Designing a minibinder against antitermination protein Q

The target is antitermination protein Q from Psychrobacter.

Target sequence: MTYSLDLEVQNLLASWGHWVLADGTGLGYTSPMAMLMRGHVVEKSKPRTTMFITDDEALKIEGLVTILCEHKPLEGKILRLKYIDQMSDRAIAREYLTPLKYGEDSDKQVSSHQAAQLIANAEGFITGLIISKSRHQ

Starting binder sequence: PSERERGRARLRRIFPDVSDRNIEDLLEVLARRGEIPELDSDNIADFADYLAVLLFRVEMRNGQ

In silico complex, binder last:
Amino acid sequence: MTYSLDLEVQNLLASWGHWVLADGTGLGYTSPMAMLMRGHVVEKSKPRTTMFITDDEALKIEGLVTILCEHKPLEGKILRLKYIDQMSDRAIAREYLTPLKYGEDSDKQVSSHQAAQLIANAEGFITGLIISKSRHQ
Amino acid sequence: PSERERGRARLRRIFPDVSDRNIEDLLEVLARRGEIPELDSDNIADFADYLAVLLFRVEMRNGQ
């Protein structure tokens, strides 16, 4: 079998995002995108197979995402849109990044590739936090 | 020595400060995934980052 570091981190984040979504719907979590796009249907990413995660495990992952949000607020927001709100890269680019960068009346657009790069950077930051706890001997 | 015994020795070299419990749990995760042979890989540096993520999960499950 072929291992994948990126896939393992993505699976952790997917499991964490589903945990937040399940817990947050009854506990006052309000998606920033839901507030901005009331009544609109946004393109969702394809479903991921998630792994079982305990509350304690999810809180540890949330601690890492909090550090990301403190250091890289835009990447932290996008990571939440990707994994909690389950938005596709294209939806993130079109519905969130484009209006943020160019305003709502501009004909300029942020591409789905640019959204994917920001997501990959956010994932790399989380990966780096995890790896920094290990001893690379 | 067996493949598993060589794998254990390799994990102890990569993670010299990790408890025996967590090393055995990580080794068991790798066994279930069929990934013990990857510990003999020439790409051990890249695999070590992957192992660090799996170790993070093992430590979380063990309350650490």

All structures and outcomes here come from computational predictions, and no affinity has been measured.

In step 1, the binder mutations D17→Y/L54→R are likely a setback. Binder D17 sits in a loop with no regular partner, while L54, on helix 4, rests against target E8. The variant cannot be placed reliably on the target, so its contacts offer no explanation. Arginine might seem a natural partner for a glutamate, but a nearby opposite charge does not guarantee a good fit.

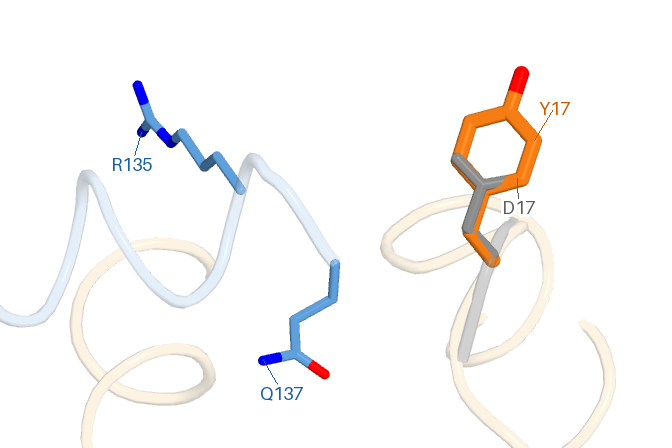
Binder D17→Y is shown with target R135 and Q137, with the old side chain gray, the new one orange and target residues blue. In every panel, a dashed line is a polar contact in that particular model; the text goes by what most predictions agree on, which may be fewer bonds.

Introduced into the binder in step 2, N43→L/M60→D gives a predicted affinity that is severely compromised. Binder loop residue N43 only grazes target Y3, whereas M60, on helix 4, lies against target E57 and K60. The new binding position is again uncertain. Aspartate plausibly removes nonpolar surface and brings a negative charge near target E57, though the two mutations cannot be separated.

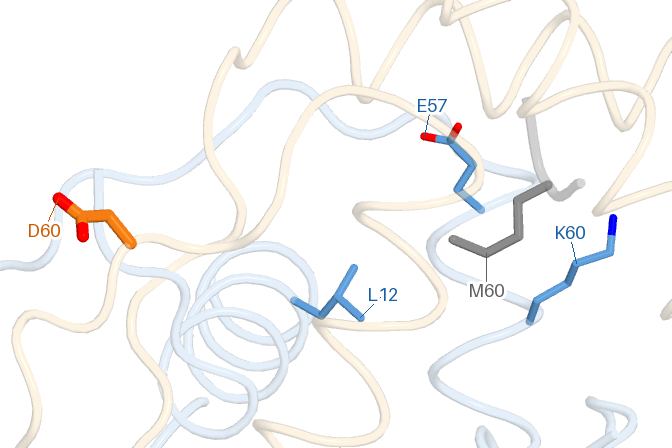
Binder M60→D is overlaid on the parent's pose beside target L12, E57 and K60.

Against the parent sequence, still the starting design, V18→W/E38→V in step 3 is predicted to make a poorer binder. Binder V18 is a loop residue outside the interface, and E38, on helix 3, brushes target M1 and Y3. No dependable model of the new complex emerges. Bulky tryptophan may disturb the binder's own structure, but that is conjecture.

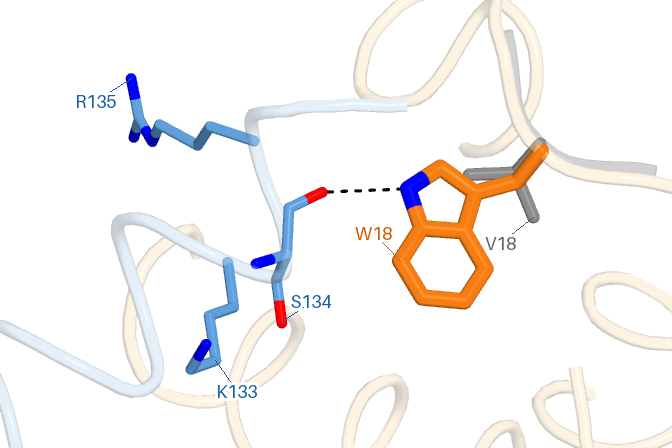
Binder V18→W is shown with target K133, S134 and R135.

In step 4, the predicted binding outcome for V18→A/I44→P, compared with the parent sequence, is a gain. Binder position 18 remains out of contact, but the loop proline meets target Y3, which isoleucine did not. Binder D46 also gains a hydrogen bond to that tyrosine and D49 reaches target L5, while binder R61 loses its hydrogen bond to the backbone of target F52. Proline restricts the backbone and sits well against aromatic rings, so it may organize this loop, although alanine could contribute too. Both mutations carry forward.

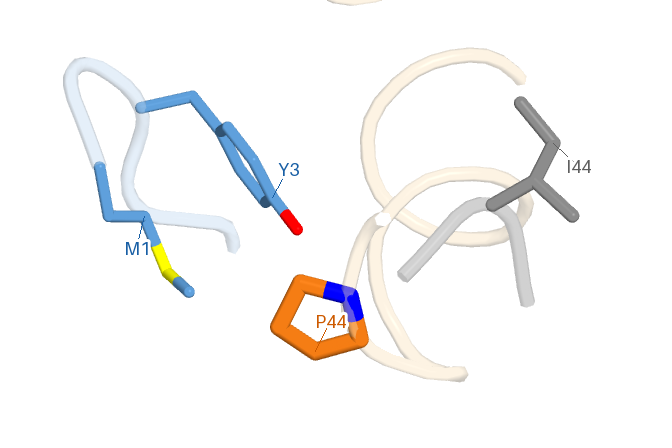
Binder I44→P is shown near target M1 and Y3, with the old binder overlaid on the new pose.

Step 5, S41→G/R57→I, is likely an improvement. Neither residue at binder loop position 41 engages the target. On helix 4, R57 contacts target L12 and M51 and hydrogen-bonds to the backbone of target F52, whereas isoleucine keeps only the L12 contact. A compact hydrophobic side chain may suit that leucine better than a long, charged one, even at the price of other contacts. Glycine's share is unknown, and both mutations join the parent sequence.

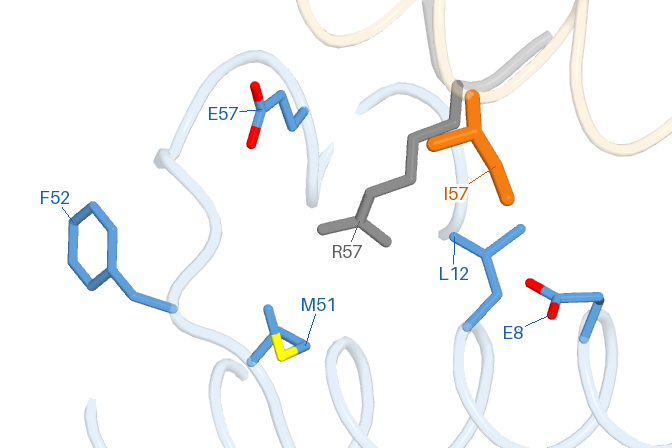
Binder R57→I is shown with target E8, L12, M51, F52 and E57.

Introduced in step 6, A45→S/Q64→L gives a lower predicted affinity. Binder loop position 45 has no lasting partner before or after, and leucine gives up the terminal glutamine's faint contact with target K60. Binder V53 even gains contact with target L5, so the contacts do not readily explain the decline.

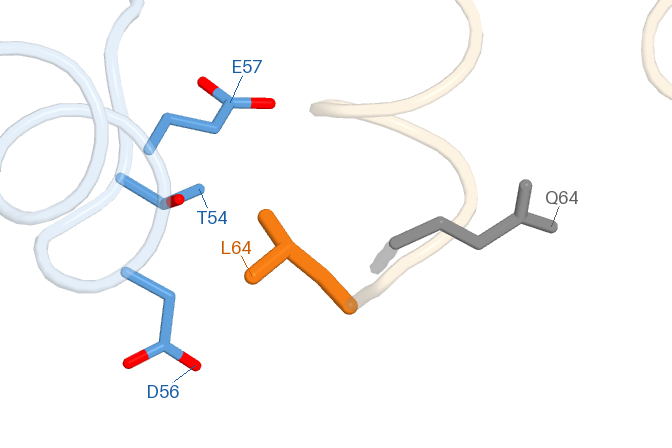
Binder Q64→L is shown with target T54, D56 and E57, with the old binder overlaid on the new pose.

Against the parent sequence, R33→S/A52→K in step 7 is predicted to make a much poorer binder. Serine loses the salt bridge from binder helix 2 to target E8. On helix 4, A52 nestles against target I131 and makes a backbone hydrogen bond to target S134, whereas lysine merely skims S134. The binder shifts: its V29 and R32 now engage target E8 and its E38 bonds to target Y3, but its D49 leaves target I131 and its Y50 leaves target S4 and E8. The new contacts apparently fail to compensate for those lost.

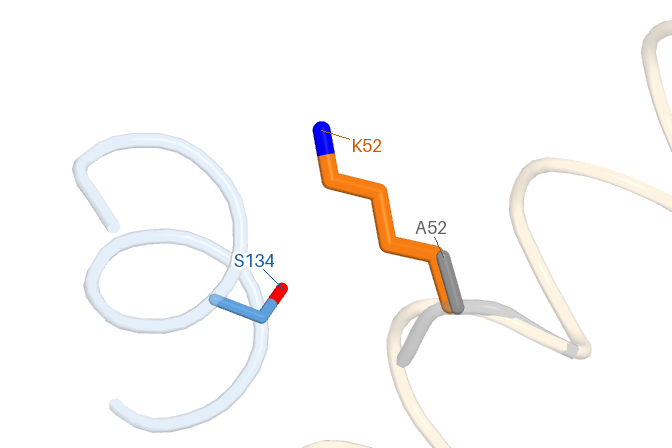
Binder A52→K is shown beside target S134, with the old binder overlaid on the new pose.

In step 8, the computed binding outcome for E35→V/A48→E, relative to the parent sequence, is a gain. Binder position 35, on helix 3, trades a marginal contact with target Y3 for one with target M1. On helix 4, alanine scarcely reaches target R135, but glutamate has the length and charge to form a salt bridge with it. Binder D17 and E59 also meet target Q137, and binder V53 meets target L5. The salt bridge is an attractive explanation, though it is not tested alone. Both mutations enter the parent sequence.

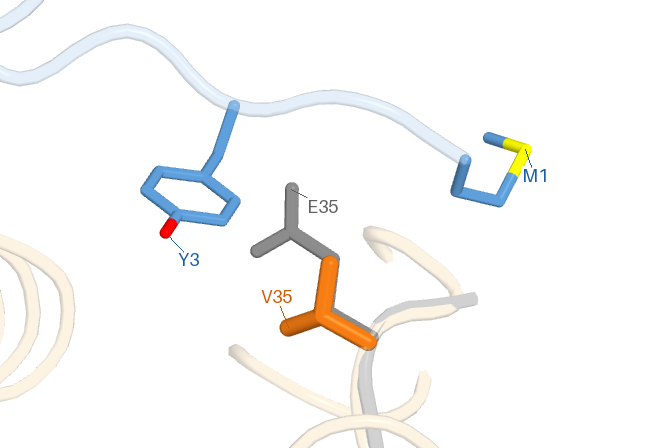
Binder E35→V is shown with target M1 and Y3.

Step 9, I14→L/F47→Q, is likely a setback. Leucine drops a slight contact between binder helix 1 and target R135, and glutamine loses the contact that F47, on helix 4, makes with target Y3. Binder F56 picks up target K133, while binder E59 loses its packing against target Q137. A flexible polar amide is probably a poor substitute for an aromatic ring beside the tyrosine.

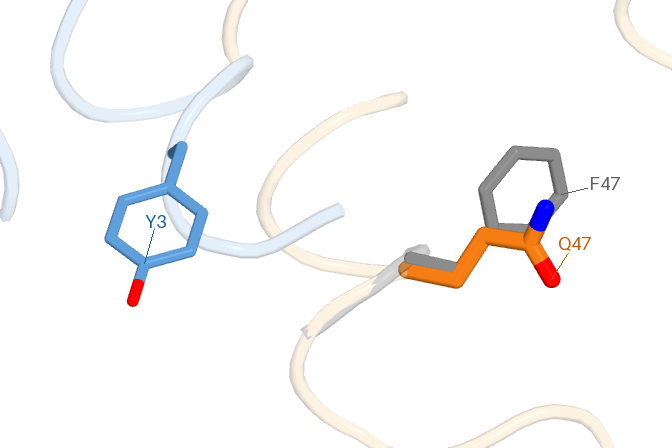
Binder F47→Q is shown beside target Y3.

Introduced in step 10, V53→L/M60→L gives a sharply reduced predicted affinity. Both sites lie on binder helix 4. V53 fits among target L5, V9 and I130, and leucine keeps these neighbors while adding target E8. Position 60 retains target E57, K60 and I61, but binder D17 and E59 no longer lie snugly against target Q137. The larger residue at 53 or the branched one at 60 may alter how the helix seats. Even conservative hydrophobic swaps can be costly.

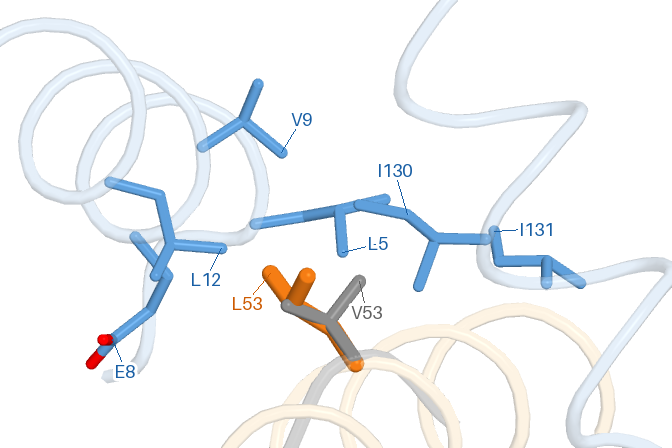
Binder V53→L is shown among target L5, E8, V9, L12, I130 and I131.

Against the parent sequence, P44→M/D46→Y in step 11 is predicted to leave binding about unchanged. In this binder loop, methionine loses proline's now slight contact with target Y3. Tyrosine replaces aspartate's hydrogen bond to target Y3 with packing against target Y3 and L5 and a hydrogen bond to the L5 backbone. Binder V35 also reaches target Y3. Gains and losses may cancel, and the parent sequence is retained.

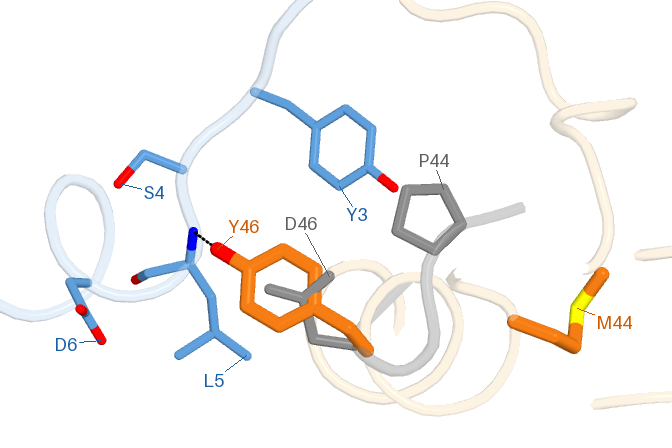
Binder P44→M/D46→Y is shown with target Y3, S4, L5 and D6.

In step 12, the predicted binding outcome for V53→M/I57→R, compared with the parent sequence, is a large loss. Methionine keeps valine's neighbors and extends to target E8 and T127. Arginine contacts target L12, as isoleucine does, without recovering its earlier partners. Packing is lost between binder E59 and target Q137, and between binder M60 and target I61. Crowding at 53 and the return of a charge at 57 are both plausible causes.

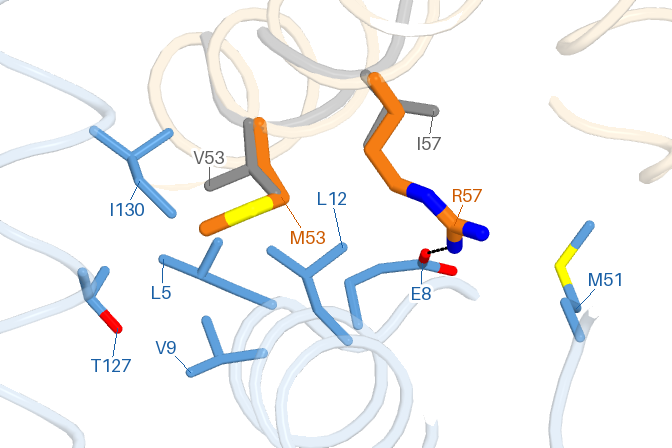
Binder V53→M/I57→R is shown with target L5, E8, V9, L12, M51, T127 and I130.

Step 13, V53→L/I57→V, is likely a major setback. Leucine again adds target E8, the shorter valine still reaches target L12, and binder E59 again loses packing against target Q137. Every variant that enlarges binder V53 fares much worse, suggesting a tightly sized site, although each carries another mutation as well. Touching more of the target need not mean fitting it better.

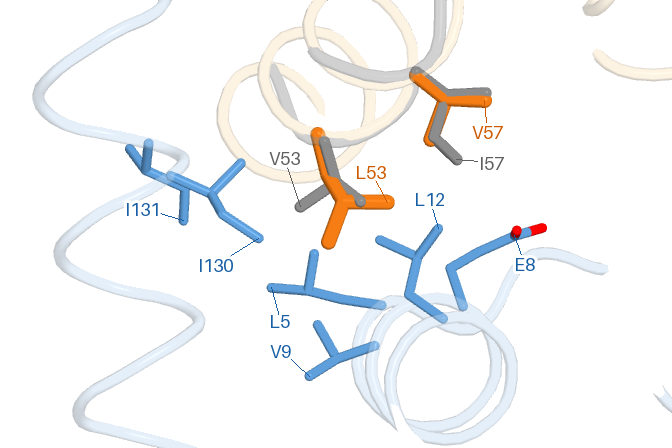
Binder V53→L/I57→V is shown with target L5, E8, V9, L12, I130 and I131.

Introduced in step 14, F47→A/Q64→N gives a greatly weakened predicted affinity. Alanine loses the phenylalanine's contact with target Y3, while asparagine preserves the binder tail's glancing contact with target K60. Together with step 9, this suggests that the ring at binder position 47 matters, though neither step isolates it.

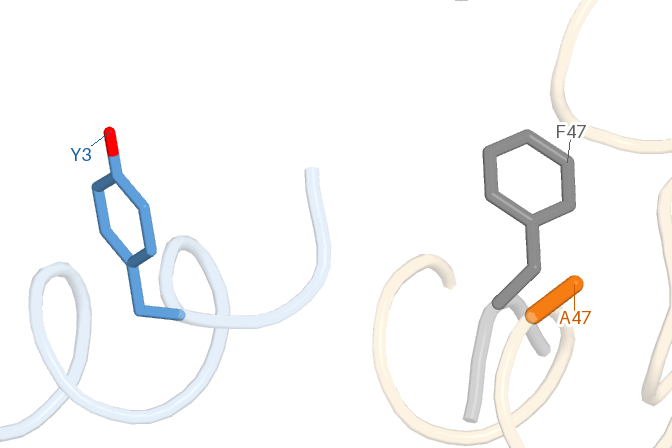
Binder F47→A is shown beside target Y3.

Against the parent sequence, I14→M/A52→K in step 15 is predicted to bind about equally well. Methionine loses the light touch on target R135. Lysine lies along target S134, giving up alanine's backbone hydrogen bond and its contact with target I131. Binder E48 and D49 lose their salt bridges to target R135, and binder D17 leaves target Q137. Meanwhile, target E8 gains packing from binder R33 and a hydrogen bond from binder Y50, perhaps in compensation. Lysine at 52 is tolerated here, which casts suspicion on R33→S in step 7, although the backgrounds differ. Neither mutation is kept.

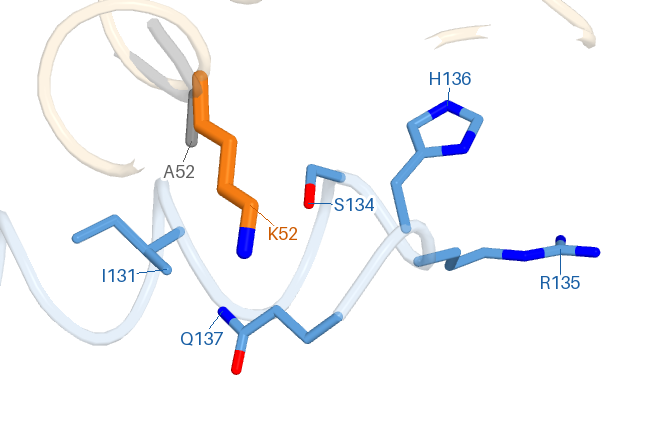
Binder A52→K is shown with target I131, S134, R135, H136 and Q137.

In step 16, the modelled binding outcome for R33→A/E48→W, relative to the parent sequence, is a heavy loss. Binder R33 forms a salt bridge with target E8, as binder E48 does with target R135. Both bridges disappear, leaving alanine faintly touching target T2 and tryptophan without a consistent partner. Charge pairing appears valuable, though the cost cannot be divided between the sites.

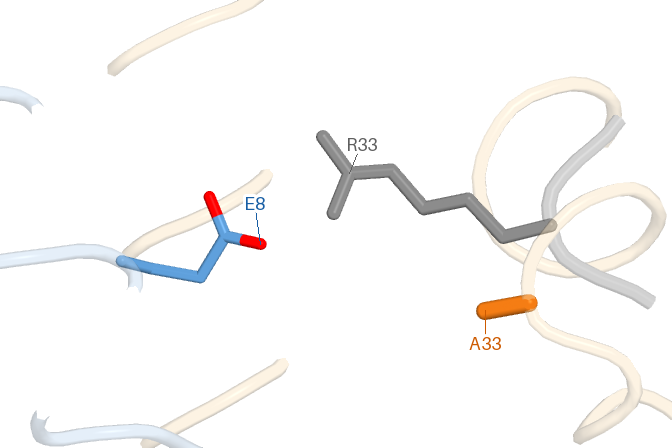
Binder R33→A is shown beside target E8.

Step 17, D17→L/G34→W, is likely a setback. Both binder sites are in loops. Leucine retains aspartate's contact with target Q137, and tryptophan makes fuller contact with target M1 than glycine does, while binder E59 loses packing against target Q137. Aspartate and glycine often suit turns, so the replacements may strain the loops more than the added contact repays.

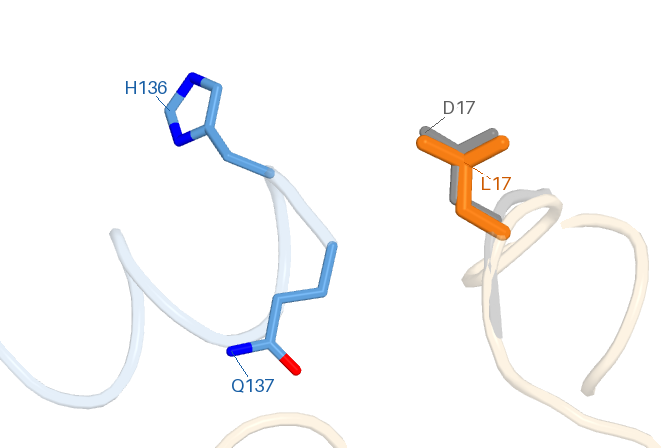
Binder D17→L is shown with target H136 and Q137.

Against the parent sequence, Y50→R/E59→I in step 18 is predicted to make a far poorer binder. On binder helix 4, Y50 spans target Y3, S4, L5 and E8. Arginine keeps Y3 and L5 and reaches target M1, but abandons S4 and E8. Isoleucine still touches target Q137, but cannot supply glutamate's hydrogen bond. Binder D17, F47 and M60 also lose target Q137, Y3 and K60, respectively, suggesting a disturbance across the interface.

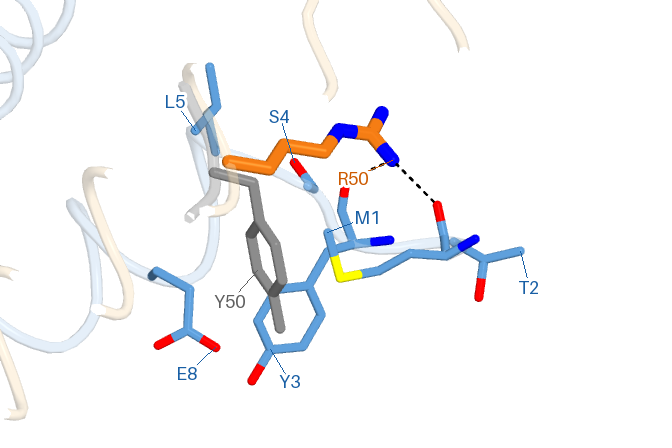
Binder Y50→R is shown with target M1, T2, Y3, S4, L5 and E8.

The best design overall is the parent sequence established in step 8, carrying V18→A/E35→V/S41→G/I44→P/A48→E/R57→I. It is predicted to bind far better than the starting design, and its interface is modelled with confidence.

Final binder sequence: PSERERGRARLRRIFPDASDRNIEDLLEVLARRGVIPELDGDNPADFEDYLAVLLFIVEMRNGQ

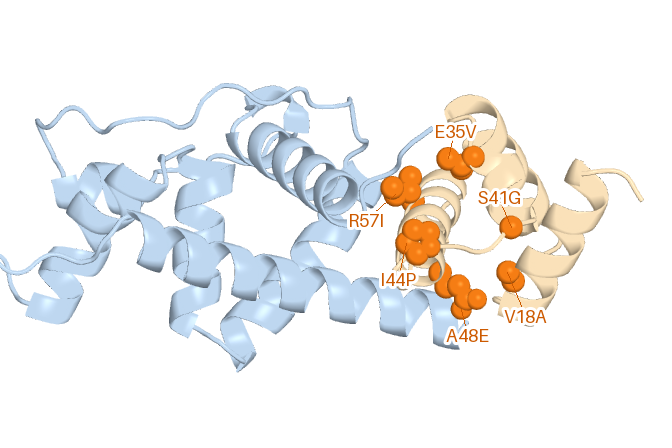
The final complex shows the target in pale blue and the binder in pale orange, with side chains that differ from the start as orange spheres.

For this target, the predictions favor a closely fitted hydrophobic face on binder helix 4. They point to a compact valine at 53 among target L5, V9 and I130, isoleucine at 57 beside target L12, and methionine at 60 against target E57, K60 and I61. Aromatic residues are favored at binder 47 and 50, facing target Y3 and its neighbors. Binder F56 contacts target L12, L64 and I130, and binder R61 pairs with target E57, though neither is tested by mutation.

Around that face, the predictions favor complementary polar groups: arginine at binder 33 for target E8, acids at binder 48 and 49 for target R135, and a hydrogen-bonding side chain at binder 59 for target Q137. Binder positions 44, 46 and 52 allow some variation in the right context. The changes to avoid are enlarging 53, removing the rings at 47 or 50, introducing charge at 54, 57 or 60, breaking salt bridges without compensation, and putting tryptophan at loop positions 18 or 34. Because the mutations come in pairs, each of these single-position preferences remains an inference.